Substitutions in a nanobody designed against an Lrp-like regulator

The target is a putative Lrp-like transcriptional regulator from Snodgrassella.

Target sequence: MIERFTVAEHYPSEQFITIYMDNSRFAEFEQLVSSFAAVQAIYKITGDGCYFIHASFAVQELEQFLQQITLYARYKVNHSLRKVL

Starting nanobody, numbered sequentially along the chain: QVQLQESGGGLVQPGGSLRLSCAASGSIYSIFLMGWYRQTPGNQRELVATITSDGRKNYADSLKGRFTISRENAENTVYLQMNSLKPEDTAIYYCKYVDSRGDLALIGYWGQGTQVTVSS

Backbone model:
Amino acid sequence: MIERFTVAEHYPSEQFITIYMDNSRFAEFEQLVSSFAAVQAIYKITGDGCYFIHASFAVQELEQFLQQITLYARYKVNHSLRKVL
Amino acid sequence: QVQLQESGGGLVQPGGSLRLSCAASGSIYSIFLMGWYRQTPGNQRELVATITSDGRKNYADSLKGRFTISRENAENTVYLQMNSLKPEDTAIYYCKYVDSRGDLALIGYWGQGTQVTVSS
């Protein structure tokens, strides 16, 4: 029996958040985002947006996070539906 | 890969003190931020304190004044001084290290955690 499969298969969805900065407070933004436990990685990106955030917030935690970052940026949230690999 | 080694946890009476330490080693590019978080069963990990590479500190509002975060500039080590401990401080304390990977990404790494138990 492999109990770990059951726990892993019922995780909340992960989020992939594209960030569009509205001001030049990049260092403050990076520090704020990095302080959230659910944030796994922040990438500086080319093309669409300024940053790409990989996170695993619970629903209410995500709402609080998004409220705080509106001081710096607009955003687009993509939720994972199922982890394939 | 980055490895984090926490130490300093244990059992302590209410009103007591503990000092946690966390040493980061391995393939480190540039420290962006280090911090302490704690978790009780059934709850999300919550922020305790963070410190940036240039020494700026941030604390959870409820813990201000009792806990102090610090780091050794010449070493990749962060400390949490915990004073006036209360039973509600009982938790697993996790160290987090955020590495700046060549100006392209900030990547978070976690320690395995150290138990702090405050009971009479």

All structures and effects on binding described here come from computation, and none from experiment.

1. With A105->G, predicted binding moves downward relative to the starting design, which remains the running best. The binder's A105, in CDR3, rests against Y43 on a target strand, whereas the glycine variant cannot be placed reliably on the target. Losing the methyl group probably removes this packing and may also loosen the loop.

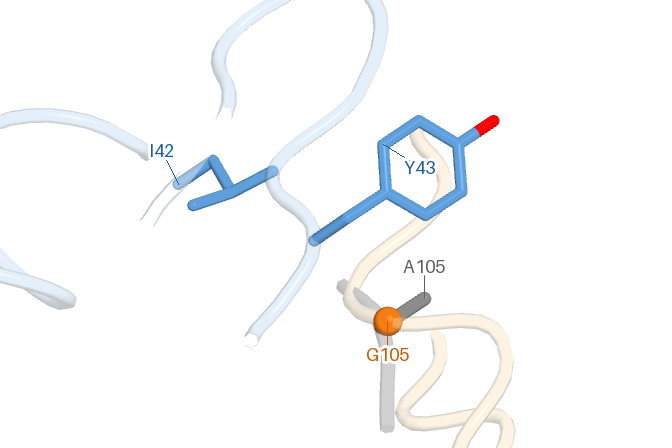
A105->G beside target I42 and Y43, with the old side chain in gray, the new one in orange and target residues in blue. Each close-up shows one of several predicted models, with close polar atoms joined by dashes; the text follows the consensus of the predictions, so the two can differ.

2. Relative to the running best, F32->L + R56->H + D103->I + L104->I makes the nanobody a poorer predicted binder. Before the change, F32 in CDR1 lies against the target's helical E30, Q31 and S34, and R56 in CDR2 hydrogen-bonds to Q31. In CDR3, D103 grazes target K44 and L104 pairs with its backbone. The variant has no dependable binding geometry. Weakened helix contacts are a possible cause, but the substitutions cannot be judged separately.

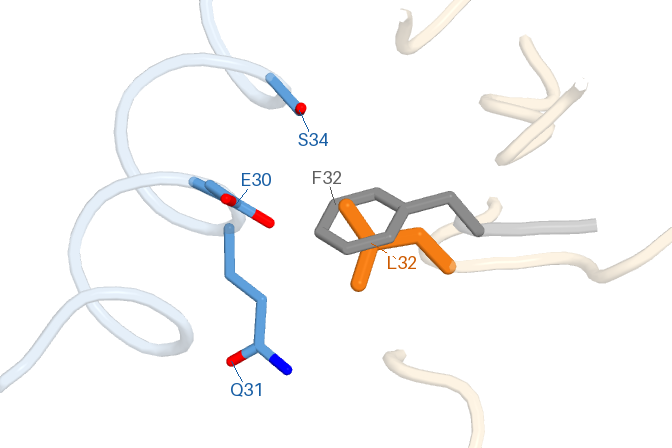
F32->L with target E30, Q31 and S34.

3. Predicted binding after L104->V is about the same, and the running best keeps leucine. Valine makes the same backbone hydrogen bond with target K44. Because this contact uses main-chain atoms, it plausibly tolerates a shorter side chain.

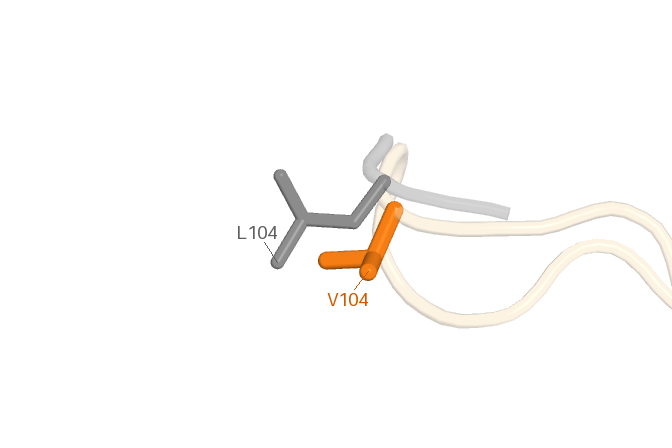
L104->V, with no target residue near enough to be drawn.

4. In terms of modelled binding, F32->I + L104->M is a step backward from the running best. Neither F32's contact with the target helix nor the backbone bond from position 104 to target K44 can be followed, because the complex becomes uncertain. The previous round makes position 32 the likelier cause, with a branched side chain replacing a flat ring, although neither substitution is isolated.

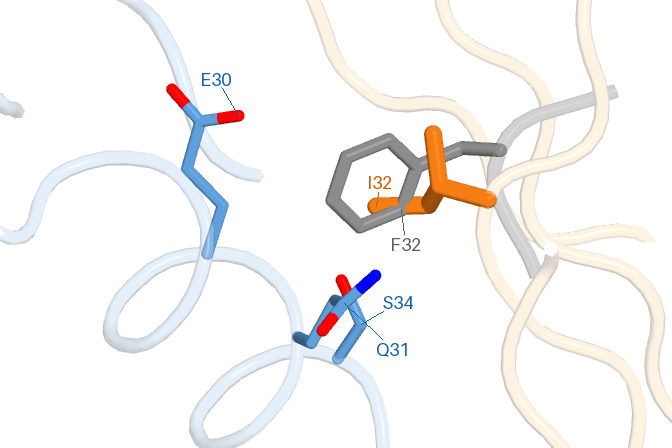
F32->I with target E30, Q31 and S34.

5. After T50->N + I107->F, predicted binding falls below that of the running best. The binder's T50, in CDR2, has no consistent target contact, while I107 in CDR3 sits against target Y43. The variant finds no convincing placement. Phenylalanine may be too bulky for the space beside Y43, though the asparagine could also contribute.

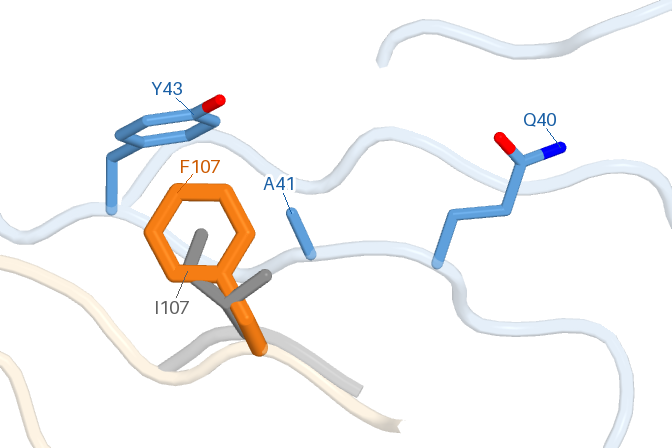
I107->F with target Q40, A41 and Y43.

6. The combination F32->H + A105->T + I107->L + G108->L yields a poorer predicted binder than the running best. It alters F32 against the target helix, A105 and I107 against target Y43, and G108, which pairs with the backbone of target Q40. With both the helix and strand contacts edited, the model gives no trustworthy arrangement, and no single substitution can be blamed.

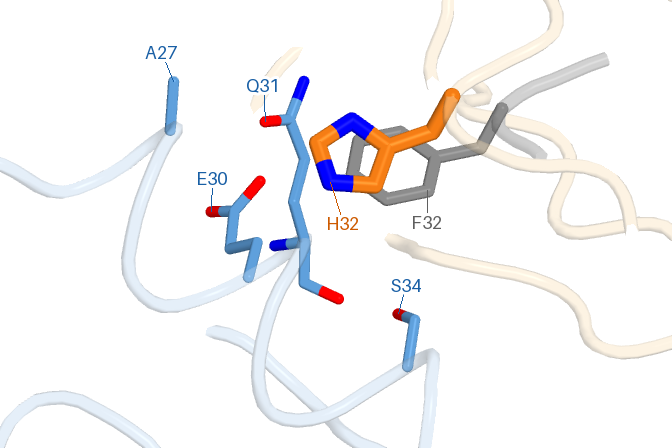
F32->H with target A27, E30, Q31 and S34.

7. Predicted binding after S100->R is stronger, and this design becomes the running best. Serine at this CDR3 position makes no lasting contact, but arginine forms a salt bridge with target E30. Its length and positive charge suit an acidic side chain on the helix, which probably explains the gain. Elsewhere, the binder's T50 comes to rest against target S35, while its K96, in CDR3, loses a hydrogen bond to the backbone of target S34.

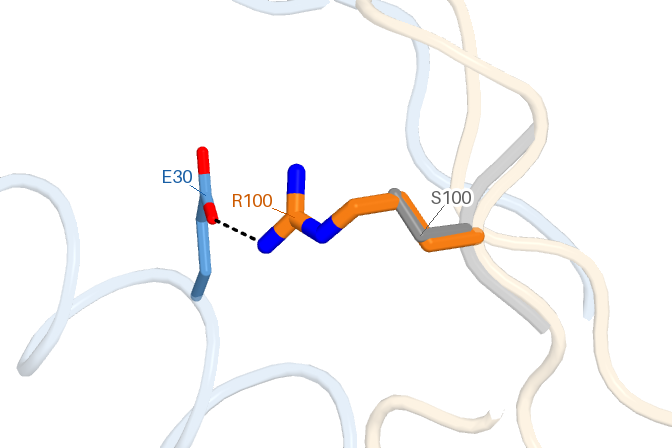
S100->R with target E30.

8. In predicted binding, F32->Y + L33->I + I107->N is a large step backward from the running best, and the binder's position becomes uncertain. F32 gains a hydroxyl where it meets the target helix, and its CDR1 neighbour L33, only lightly touching target Q31 and S34, becomes branched closer to the backbone. A polar amide replaces I107 against target Y43. Each change could disturb packing, but their shares are unknown.

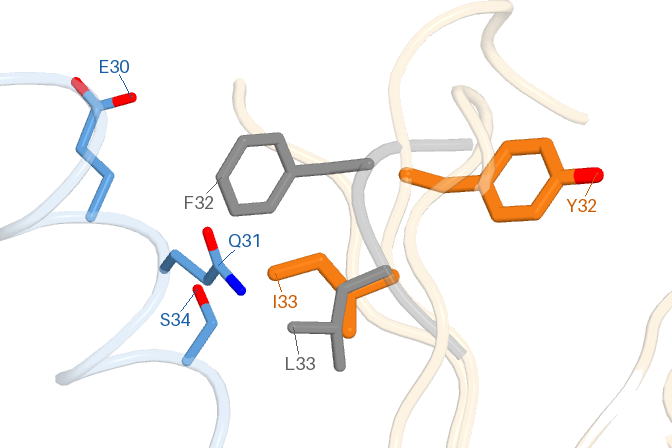
F32->Y + L33->I laid onto the earlier design's pose, with target E30, Q31 and S34.

9. Per the model, F32->W moves binding downward relative to the running best. Tryptophan still lies against target E30 and Q31, and it exchanges phenylalanine's packing against S34 for a hydrogen bond. The contacts alone do not explain the decline. The larger ring may fit the helix less well, despite the added bond.

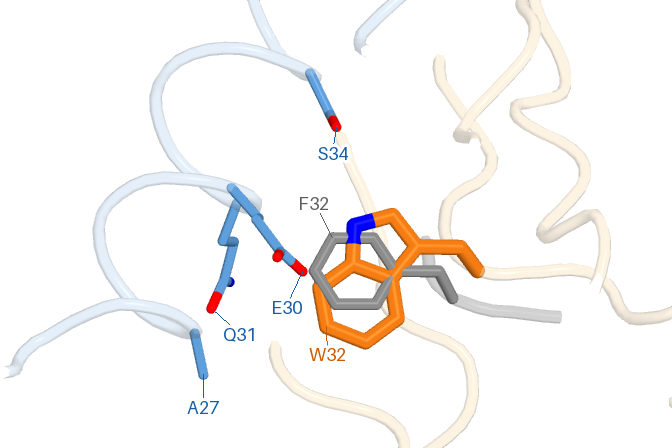
F32->W with target A27, E30, Q31 and S34.

10. Relative to the running best, L106->T makes the nanobody a far poorer predicted binder. L106 in CDR3 pairs with the backbone of target I42, while its side chain contacts both I42 on the strand and E30 on the helix. The threonine variant has no reliable placement. Threonine could in principle keep the backbone bond, so the loss suggests that a longer, nonpolar side chain is needed between helix and strand.

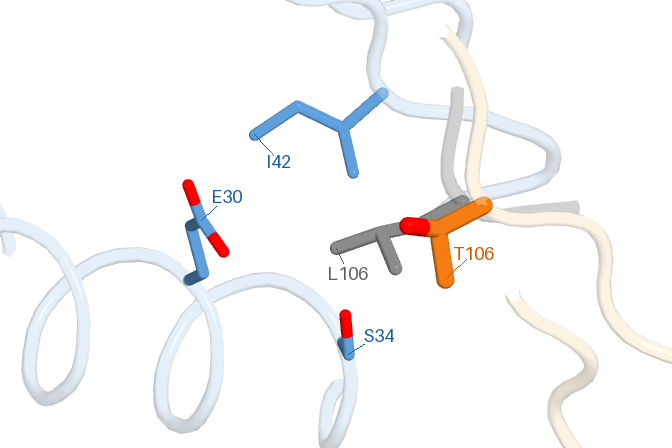
L106->T with target E30, S34 and I42.

11. Predicted binding after L33->V is much weaker than that of the running best, and no dependable complex emerges. Leucine's glancing contact with target Q31 and S34 hardly accounts for so large an effect. It may instead support the binder's own loops in a way that the shorter valine cannot. Round 8 also placed a beta-branched residue here, which fits this reading.

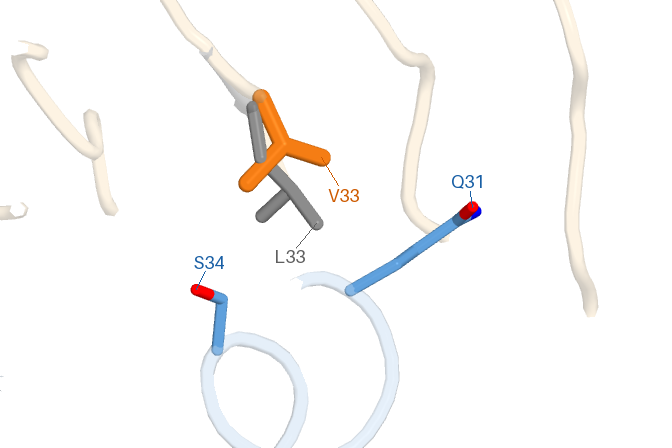
L33->V with target Q31 and S34.

12. In modelled binding, L104->T + G108->A is an improvement over the running best, and both substitutions are carried forward. Threonine keeps the backbone bond to target K44. Alanine keeps the one to target Q40 and also packs against that residue. The binder's K96 regains its bond to the backbone of target S34 and loses one to V39. The added methyl at 108 is a plausible source of the gain, but it is not tested alone.

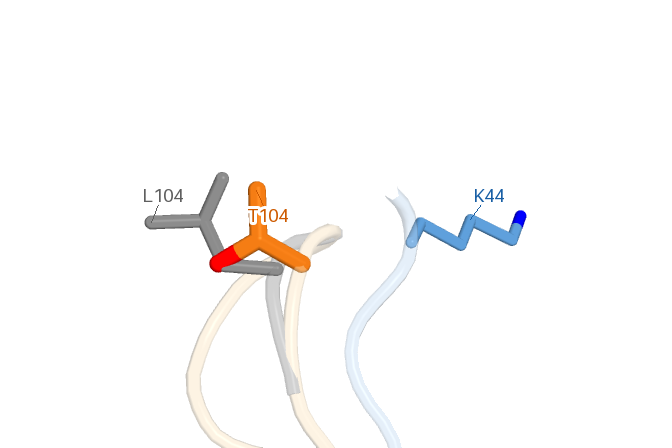
L104->T with target K44.

13. With K57->I + D99->I + R101->Y, predicted binding moves upward, giving a new running best. None of these positions, 57 in CDR2 and the others in CDR3, contacts the target consistently before or after. The binder's R56 does recover the hydrogen bond to target Q31 seen in the starting design. Replacing these charged residues may alter how the loops sit, but the contacts offer no direct explanation.

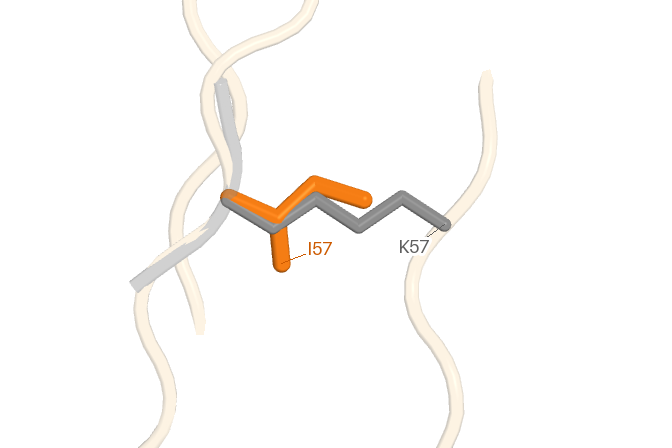
K57->I, with no target residue near enough to be drawn.

14. Relative to the running best, F32->N + K96->R + L106->Y + I107->G produces a far poorer predicted binder, with no credible placement. Asparagine removes the ring against the target helix, and tyrosine adds bulk beside target E30 and I42. Glycine removes the side chain that now contacts target A41 and Y43. Arginine keeps the charge of K96 but changes the group that hydrogen-bonds to the backbone of target S34 and F36. Any of these could contribute.

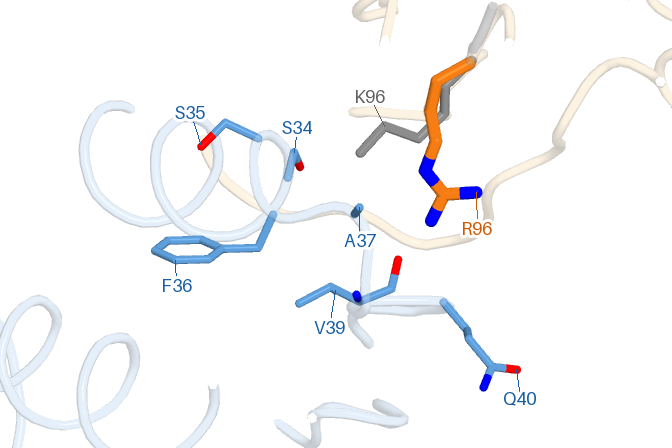
K96->R laid onto the earlier design's pose, with target S34, S35, F36, A37, V39 and Q40.

15. Predicted binding after I28->D + Y29->G + R56->S + T104->M is stronger, and all four substitutions enter the running best. CDR1 positions 28 and 29 have no regular target contact in either form. Serine at 56 gives up the hydrogen bond to target Q31 and only brushes it, while methionine preserves the backbone bond to target K44. These contacts do not explain the gain, but they suggest that the R56 bond is dispensable and that methionine is acceptable at 104.

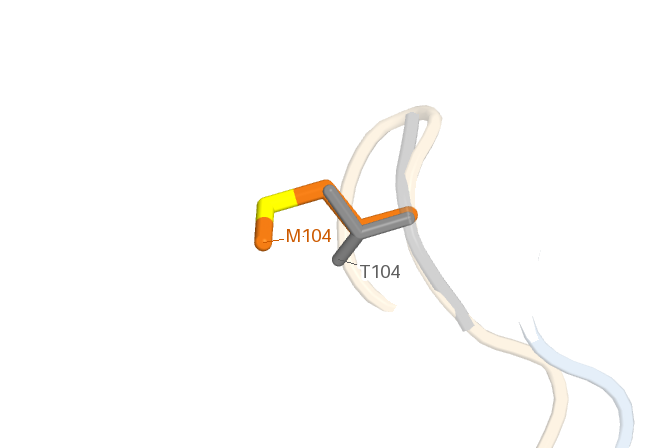
T104->M, with no target residue near enough to be drawn.

16. In terms of predicted binding, F32->G is a step backward from the running best. Phenylalanine covers target E30, Q31 and S34, whereas glycine keeps no stable contact. Together with the tryptophan result, this suggests that the helix favors a side chain of about phenylalanine's size and shape.

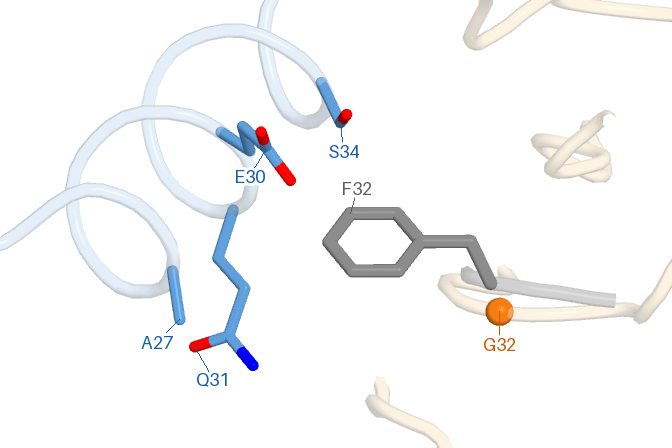
F32->G with target A27, E30, Q31 and S34.

17. Per the model, F32->G + L33->D moves binding far below the running best, and the complex becomes uncertain. Besides removing the ring, it puts a negative charge in place of L33, which by now rests against target S34. Since F32->G alone costs less, the aspartate appears to add harm of its own, consistent with a need for leucine's nonpolar shape.

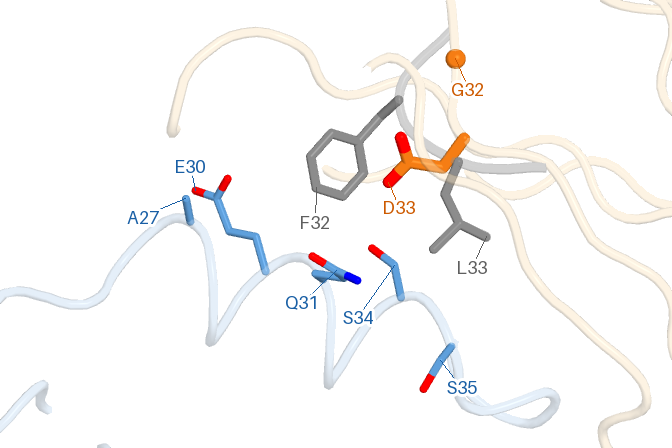
F32->G + L33->D laid onto the earlier design's pose, with target A27, E30, Q31, S34 and S35.

The best design overall comes from round 15 and is predicted to bind far better than the start, with a confidently modelled interface. It carries I28->D + Y29->G + R56->S + K57->I + D99->I + S100->R + R101->Y + L104->M + G108->A.

Final sequence: QVQLQESGGGLVQPGGSLRLSCAASGSDGSIFLMGWYRQTPGNQRELVATITSDGSINYADSLKGRFTISRENAENTVYLQMNSLKPEDTAIYYCKYVIRYGDMALIAYWGQGTQVTVSS

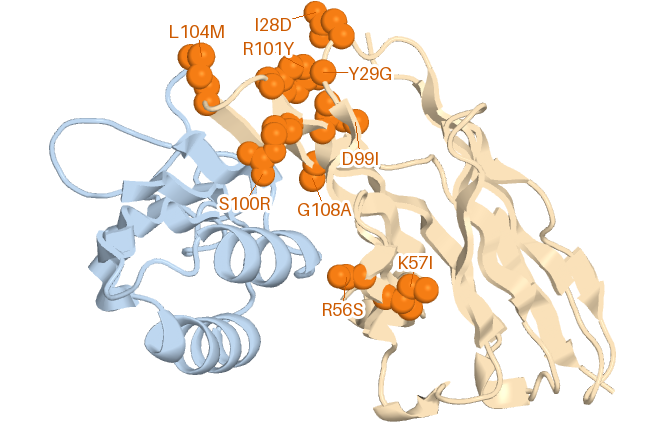
The whole final complex, with the target in pale blue, the binder in pale orange and side chains that differ from the start as orange spheres.

The predictions favor a binder that engages the target's helix and neighbouring strand together. Along the strand, binder positions 104, 106 and 108 pair with the backbone of target K44, I42 and Q40. Position 104 accepts leucine, valine, threonine or methionine, whereas 106 favors leucine, probably for its nonpolar reach between helix and strand. Alanine suits 105, against target Y43, and appears to suit 108, against Q40. Isoleucine at 107 covers target A41 and Y43, although its replacements are tested only in combinations.

At the helix, the model favors phenylalanine at binder position 32, leucine at 33 and arginine at 100, opposite the acidic target E30. The binder's K96 bonds to the backbone at the helix end. Its T52 and V98 meet target Q31 and S34, and framework residues Y37, W110 and Q44 reach target S35, A37 and E61, though none of these five is varied.

The substitutions to avoid, on these predictions, are glycine or tryptophan at 32, valine or aspartate at 33, glycine at 105 and threonine at 106. Preserving the fit of these side chains appears to matter more than adding a hydrogen bond, and several gains accompany changes outside the interface that the contacts leave unexplained.